Substitutions in a minibinder against the chaperone SecB

The target was the protein-export chaperone SecB from Flavobacteriaceae.

Target sequence: MALSQFQFLGYKILKSIIELDETISENSGLEIGFKTSGTVNKNDLTFDLNLSVIIKNSENTLNIEINSLGNFKFEPVDDIDDISNFFYLNASAILFPYIRAYIGTLTNLSGLKAINLPTLNLTNLAEDLKKNTIILN

Starting minibinder, 83 residues: SRLRIEVELDEDDDDDQLEMRITGVSKEALKEAFRRLFGDDFDIDPDDEDFEDILEDFLQNFFPPFAESLGISSASVEVEFES

Structure prediction before any mutation:
């Protein structure tokens, strides 16, 4: 399996936005959304994963947006143009726990109740990532 | 009519910098939002003539250690108050 040669190089939090209504009276349920995209460089054998998390309450009085970047390196594979779904699944599974920790820490340090991201269906995330990944030569 | 806090990584040359920009509608709203974001120990009188300086000093003491925990040694804060 090509993913056994897959190395995580690190991550960065590129941008964090917190927006609060002037008068927050009551929080209702939270909606948490995820967006992924990526870039594979065939010559450098690198993969950059952009993962964005968007958190809103139902009253639209709280909005949180986190934009992050994960950097990966991989070994040559036989067919780089037909990259396995496991490639995208593994990259997402590696990055997501760091983003979960960042959001928990950020919200806890700010005096908000800690927001813990739910368990994700990583298969769906990986499918979206594959669709939104650009392959460069 | 919203308090907005942006934290952005500025990747420039050899030095990364974490930048925080805060904008709001009123000093009372900023105090309340900051108390919710930074904890109950944030207790600054919005009518204090030094409110803006005290707020900026608090943030400049808070934000660099936060940036350092992310591996970023340079940090800056900008606050824009509604007049």
């Amino acid at each position: 399996m090509a993913l056994s040669q897959f190395q995580f190089l690190g991550y960065k939090i590129l941008k964090s936005i917190i927006e609060l209504d002037e008068t927050i009276s009551e929080n209702s349920g939270l909606e948490i959304g995820f967006k992924t995209s990526g870039t594979v460089n065939k010559n450098d054998l690198t993969f950059d994963l952009n993962l964005s998390v968007i958190i809103k309450n139902s009253e639209n009085t709280l909005n949180i947006e986190i934009n992050s970047l994960g950097n990966f390196k991989f070994e040559p594979v036989d067919d780089i143009d037909d990259i396995s779904n496991f490639f995208y699944l593994n990259a997402s599974a590696i990055l997501f726990p760091y983003i979960r920790a960042y959001i928990g820490t950020l919200t806890n340090l700010s005096g908000l109740k800690a927001i813990n991201l739910p368990t994700l269906n990583l298969t769906n995330l990986a499918e979206d990532l594959k669709k939104n990944t650009i392959i460069l030569n | 009519s919203r308090l907005r806090i942006e934290v952005e990584l500025d990747e420039d040359d050899d030095d990364d910098q974490l930048e925080m920009r805060i904008t709001g509608v009123s000093k009372e709203a900023l105090k309340e939002a900051f108390r919710r974001l930074f904890g109950d120990d944030f207790d600054i009188d919005p009518d204090d003539e030094d409110f803006e300086d005290i707020l900026e000093d608090f943030l400049q003491n808070f934000f660099p250690p936060f940036a350092e925990s992310l591996g970023i040694s340079s940090a800056s804060v900008e606050v824009e108050f509604e007049s």

Every structure and binding outcome described here was predicted by computation, and none was measured.

The first mutant was Leu3→Val/Ala29→Glu. Leu3, in the binder's first strand, shared a backbone hydrogen bond with target Leu20, while Ala29, in its first helix, rested against target Glu22. Predicted binding placed the pair below the starting design, which remained the running best. Val3 kept the backbone bond, but Glu29 put a longer, negatively charged side chain beside the negative Glu22, and backbone bonds to target Ser110 and Gly111 disappeared. Crowding or repulsion may have shifted the helix, although the smaller valine could also have been responsible.

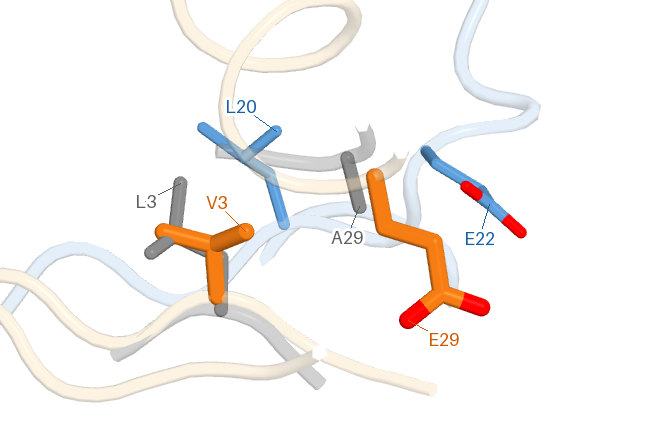
Leu3→Val/Ala29→Glu beside target Leu20 and Glu22, with old side chains in gray, new ones in orange and target residues in blue. Throughout, dashed lines are the polar contacts of just the one model drawn; some don't hold up in repeat predictions, and the text doesn't count them.

Arg36→Asn changed a first-helix residue that lay against target Ile24 and made backbone hydrogen bonds with Gly111 and Leu112. With it introduced, predicted affinity held about steady, and the starting design was kept. Asn36 only grazed target Asn108, Gly111 and Leu112, and binder Phe66 traded target Leu109 for Thr105. The arginine's contacts apparently contributed little on balance.

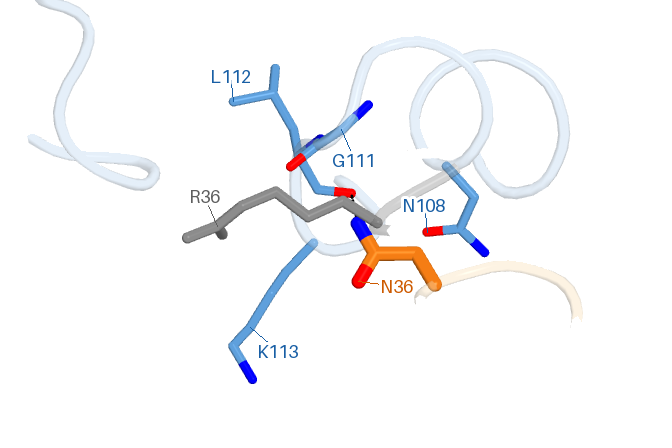
Arg36→Asn near target Asn108, Gly111, Leu112 and Lys113, with the old binder laid onto the new pose.

Phe34→Tyr/Arg36→Met replaced the same arginine along with a helix neighbor that had no consistent target contact. Once both were introduced, the modelled interaction weakened. Tyr34 still found no steady partner, Met36 leaned on target Gly111 without the former backbone bonds, and binder Ala29 lost touch with target Glu22. Since asparagine had been tolerated, the likelier problem was methionine itself or the tyrosine's added hydroxyl.

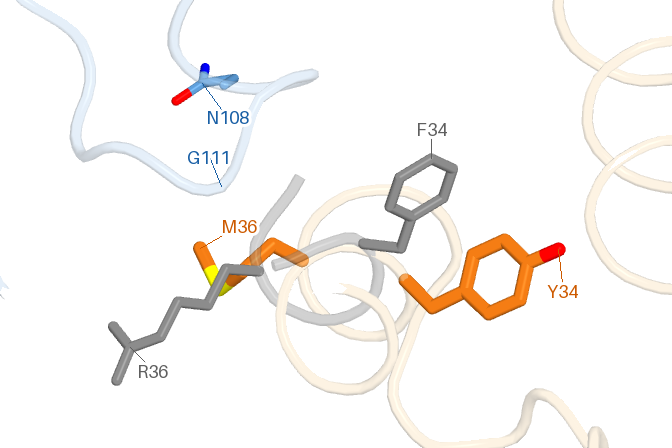
Phe34→Tyr/Arg36→Met with target Asn108 and Gly111, the old binder overlaid on the new pose.

Gly39→Ala added a methyl group in the loop after the binder's first helix, where the glycine lightly brushed target Ser110 and Gly111. When it was introduced, the predicted complex was far weaker. The binder could no longer be placed reliably on the target. Glycine can adopt backbone angles that strain other residues, and this loop may have needed that freedom.

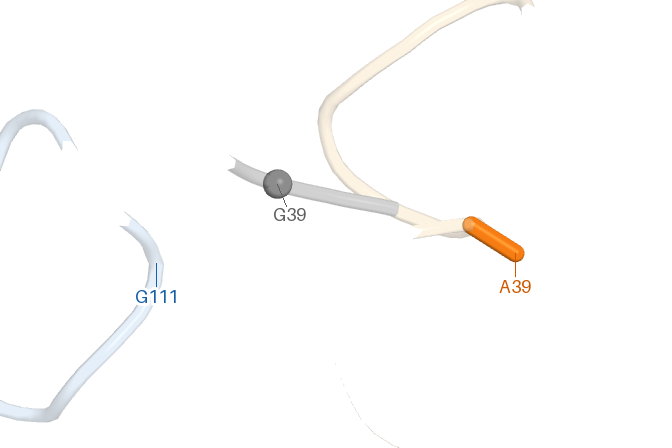
Gly39→Ala near target Gly111, with the mutant laid onto the earlier design's pose.

Ser1→Gly/Leu9→Val altered both ends of the binder's first strand. Ser1 skimmed target Asp21 and Glu22, while Leu9 nestled against target Lys12 and Leu14 and shared a backbone bond with the latter. I'd call this pair a heavy loser for predicted binding. No trustworthy bound arrangement emerged. The shorter valine may have failed to fill leucine's place, though its effect could not be separated from the glycine's.

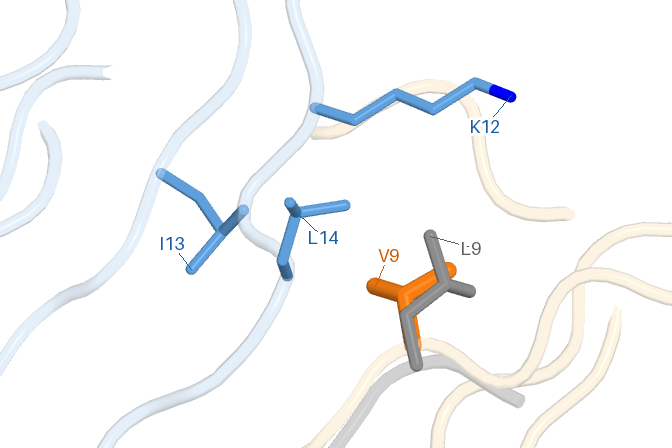
Leu9→Val beside target Lys12, Ile13 and Leu14.

Gly24→Ala changed a residue in the binder's second strand that had no lasting contact with the target. According to the structural model, it increased binding, and this mutant became the running best. Ala24 made no steady contact either. Binder Arg36 gained a hydrogen bond to the backbone of target Glu22, while the Ala29 contact there and backbone bonds to target Ser110 and Gly111 were lost. These shifts did not clearly explain the gain. Alanine may have steadied the strand by limiting its flexibility.

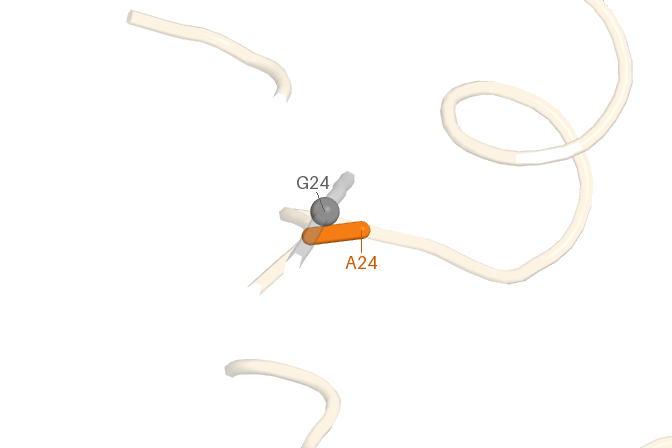
Gly24→Ala, with no target residue close enough to be drawn.

With Ala24 carried forward, Glu6→Ala shortened a first-strand side chain that lay along target Lys15 and formed a salt bridge with it. The prediction put this mutant far below the running best. Ala6 made only glancing contact with target Ser16 and Ile17. A methyl group offers neither glutamate's reach nor its charge, so losing the lysine pairing was the probable cause.

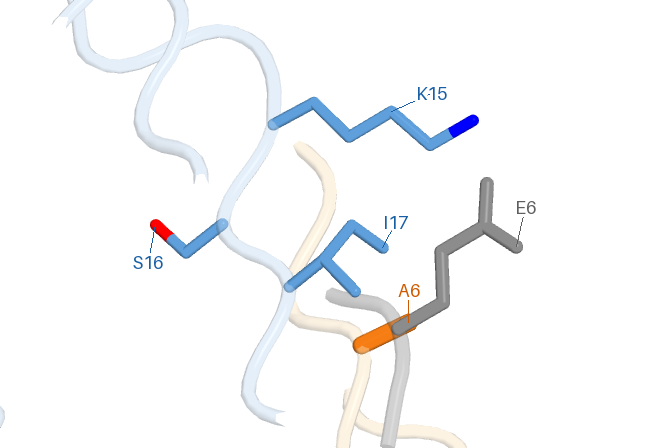
Glu6→Ala opposite target Lys15, Ser16 and Ile17.

Leu70→Lys sat in the binder's second helix, where the leucine touched target Tyr102. With lysine in place, computed affinity fell. Lys70 held no steady target contact, and nearby binder Phe66 let go of target Leu109. New contacts elsewhere, including binder Leu37 against target Ile18, did not make up the difference. A charged side chain probably suited this nonpolar patch less well than leucine.

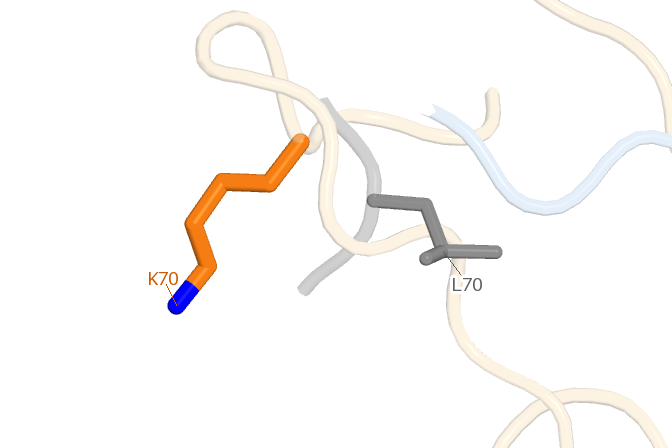
Leu70→Lys, with the old binder laid onto the new pose and no target residue near enough to show.

Ala33→Ile enlarged a first-helix residue that had no regular contact with the target. Once it was introduced, the predicted interaction strengthened, giving a new running best that carried Ala24 and Ile33. The isoleucine reached target Leu20, Asp21 and Glu22, where the target's strand ran into a loop. It likely filled space that alanine had left open, burying nonpolar surface against Leu20.

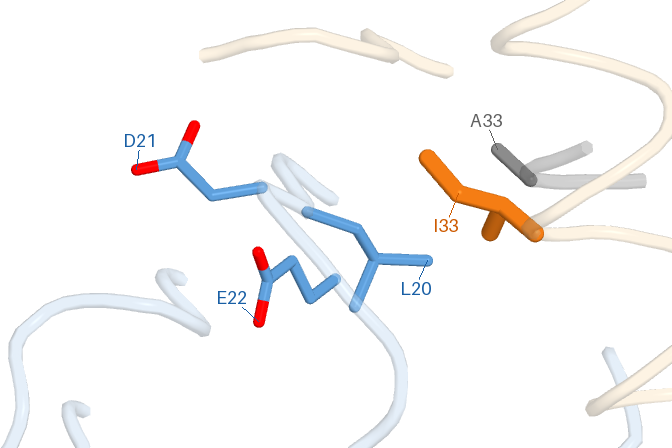
Ala33→Ile beside target Leu20, Asp21 and Glu22.

Ser1→Asp changed the binder's first residue, which by now rested against target Glu19. When it was introduced, the modelled complex was weaker. Asp1 made a backbone hydrogen bond with target Glu22, and binder Arg2 gained a bond to the backbone of target Asn60. However, the aspartate also brought its negative charge close to Glu22, and repulsion in this acidic stretch may have outweighed both bonds.

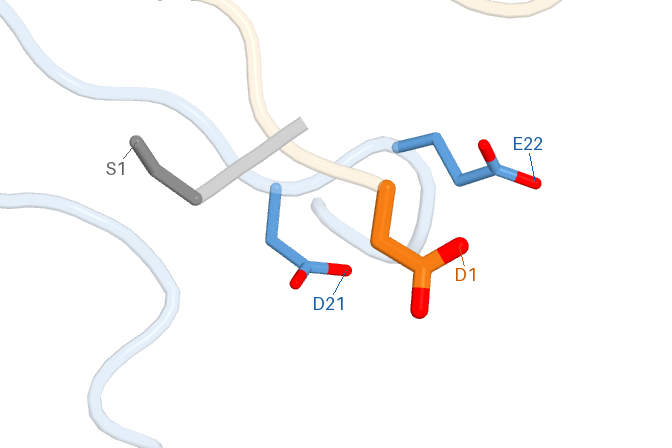
Ser1→Asp near target Asp21 and Glu22, with the old binder superimposed on the new pose.

Next came Glu8→Asp/Arg36→Gln. Binder Glu8 lay against target Lys15, while Arg36 now scarcely reached target Thr23. I'd call the combination a loser by a wide margin for predicted binding. It yielded no dependable complex from which to read contacts. Aspartate is shorter than glutamate and less comfortable in strands, so it may have disturbed the strand pairing, but the glutamine could not be cleared of blame.

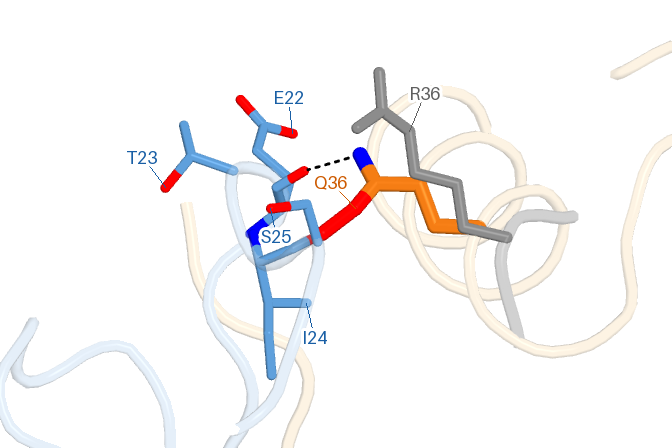
Arg36→Gln with target Glu22, Thr23, Ile24 and Ser25.

Ile5→Phe placed an aromatic ring midway along the binder's first strand, where isoleucine shared a backbone bond with target Ile18. According to the model, it sharply decreased binding. Phe5 retained that bond, but binder Leu37 lost its contact with target Leu112. That small change did not fully explain so large a drop. The ring may have crowded the packing between the binder's strand and helix.

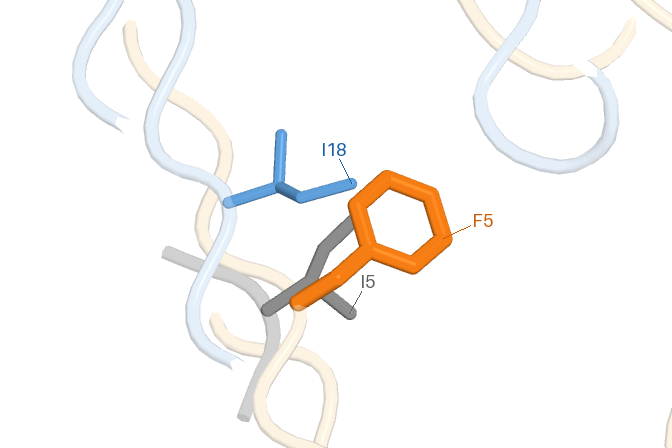
Ile5→Phe beside target Ile18.

Ser1→Thr/Leu9→Met replaced the serine touching target Glu19 and the leucine tucked against target Lys12 and Leu14. Computed binding placed this mutant below the running best. Thr1 preserved its contact, whereas Met9 kept only the backbone bond to Leu14, and binder Glu6 stopped packing closely against target Lys15. Together with the earlier valine mutant, this suggested that leucine's shape mattered at position 9, although both mutants also changed Ser1.

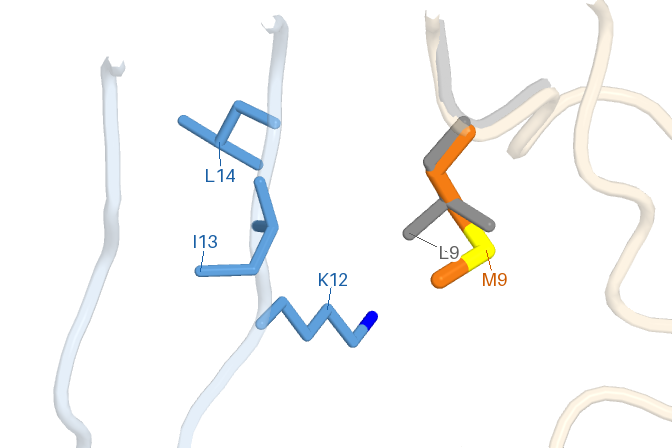
Leu9→Met next to target Lys12, Ile13 and Leu14.

Val7→Ile/Arg36→Asn combined a strand substitution with a helix substitution. Binder Val7 made a backbone bond with target Ser16, and Arg36 was only in faint contact with target Thr23. With both introduced, predicted affinity rose, and they joined Ala24 and Ile33 in the running best. Ile7 kept its backbone bond, and Asn36 hydrogen-bonded to the backbone of target Glu22. Binder Glu32 also settled against Glu22 despite their like charges. Asn36 alone had been neutral in the starting design, so the gain might have come from isoleucine's extra bulk, from asparagine fitting its altered surroundings, or from both.

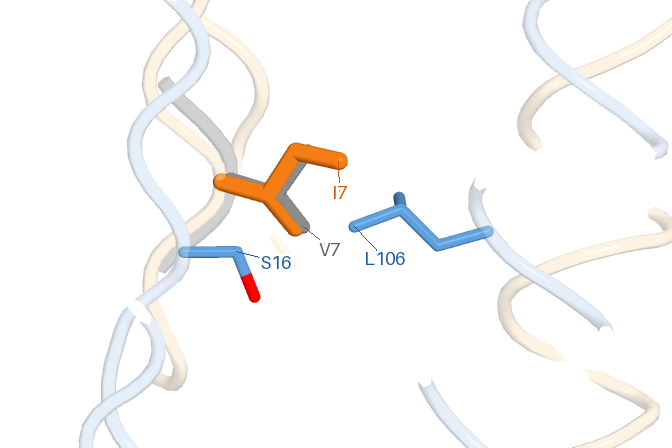
Val7→Ile with target Ser16 and Leu106.

Glu6→Arg reversed the charge of the binder residue that formed a salt bridge with target Lys15. When it was introduced, the predicted complex was much weaker. Arg6 set a positive charge beside the lysine, and the binder's first helix lost contacts with target Asp21 and Glu22, including the Asn36 hydrogen bond. Alanine and arginine had both been very costly here, which pointed to the missing salt bridge as the shared cause.

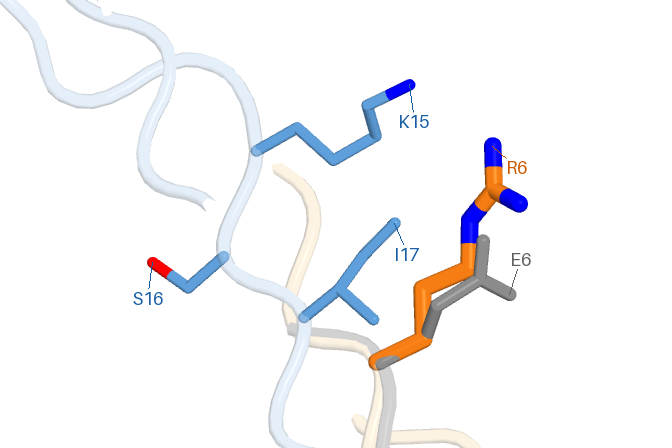
Glu6→Arg opposite target Lys15, Ser16 and Ile17.

Ala29→Gln lengthened a first-helix residue that only just reached target Glu22. I'd call it a loser for predicted binding, and it was not kept. Gln29 pressed against Glu22, while binder Arg2 gave up backbone bonds to target Leu20 and Asp21 for other contacts, including a salt bridge with Glu19. Binder Ser1 also lost its contact with Glu19. Since both glutamate and neutral glutamine had appeared in poorer mutants, extra length here may have been a problem regardless of charge.

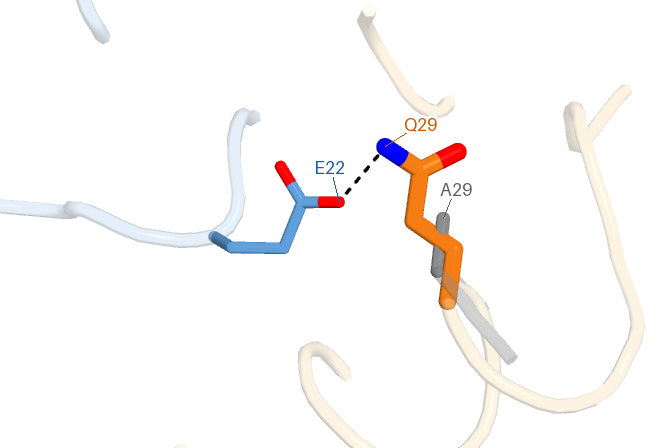
Ala29→Gln beside target Glu22.

The best design overall carried Val7→Ile/Gly24→Ala/Ala33→Ile/Arg36→Asn. It was predicted to bind far better than the starting design, with a confidently modelled interface.

Final sequence: SRLRIEIELDEDDDDDQLEMRITAVSKEALKEIFRNLFGDDFDIDPDDEDFEDILEDFLQNFFPPFAESLGISSASVEVEFES

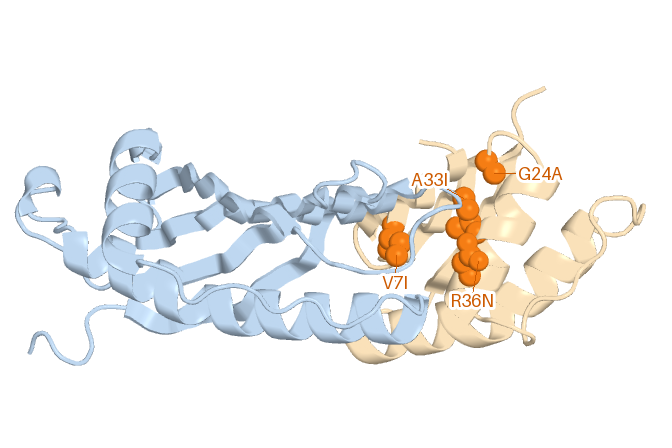
The whole final complex, with the target in pale blue, the binder in pale orange and side chains that differ from the start as orange spheres.

Taken together, the predictions favored a binder strand paired along the target's Lys12 to Leu20 strand, with backbone bonds from binder positions 3, 5, 7 and 9 to target Leu20, Ile18, Ser16 and Leu14, respectively. The preferred side chains there were aliphatic: Leu3, Ile5, Ile7 and Leu9. Complementary charges ran alongside them, with binder Glu6 facing target Lys15, Glu11 facing Lys12, and Arg2 and Arg4 facing Glu22 and Glu19. The evidence was strongest for the glutamate at position 6.

In the binder's helices, the predictions favored nonpolar side chains that reached the target: Ile33 and Leu37 around target Leu20, Phe38 at Ser110, and Phe66 and Leu70 on the helical face bearing Tyr102. Alanine was preferred at binder positions 24 and 29, glycine at 39, and asparagine at 36 suited the final combination. They argued against an aromatic ring at position 5, losing the negative charge at 6, aspartate at 1, lysine at 70 and longer side chains at 29. Replacing Leu9 or shortening Glu8 also looked risky, though those substitutions were only tried alongside others.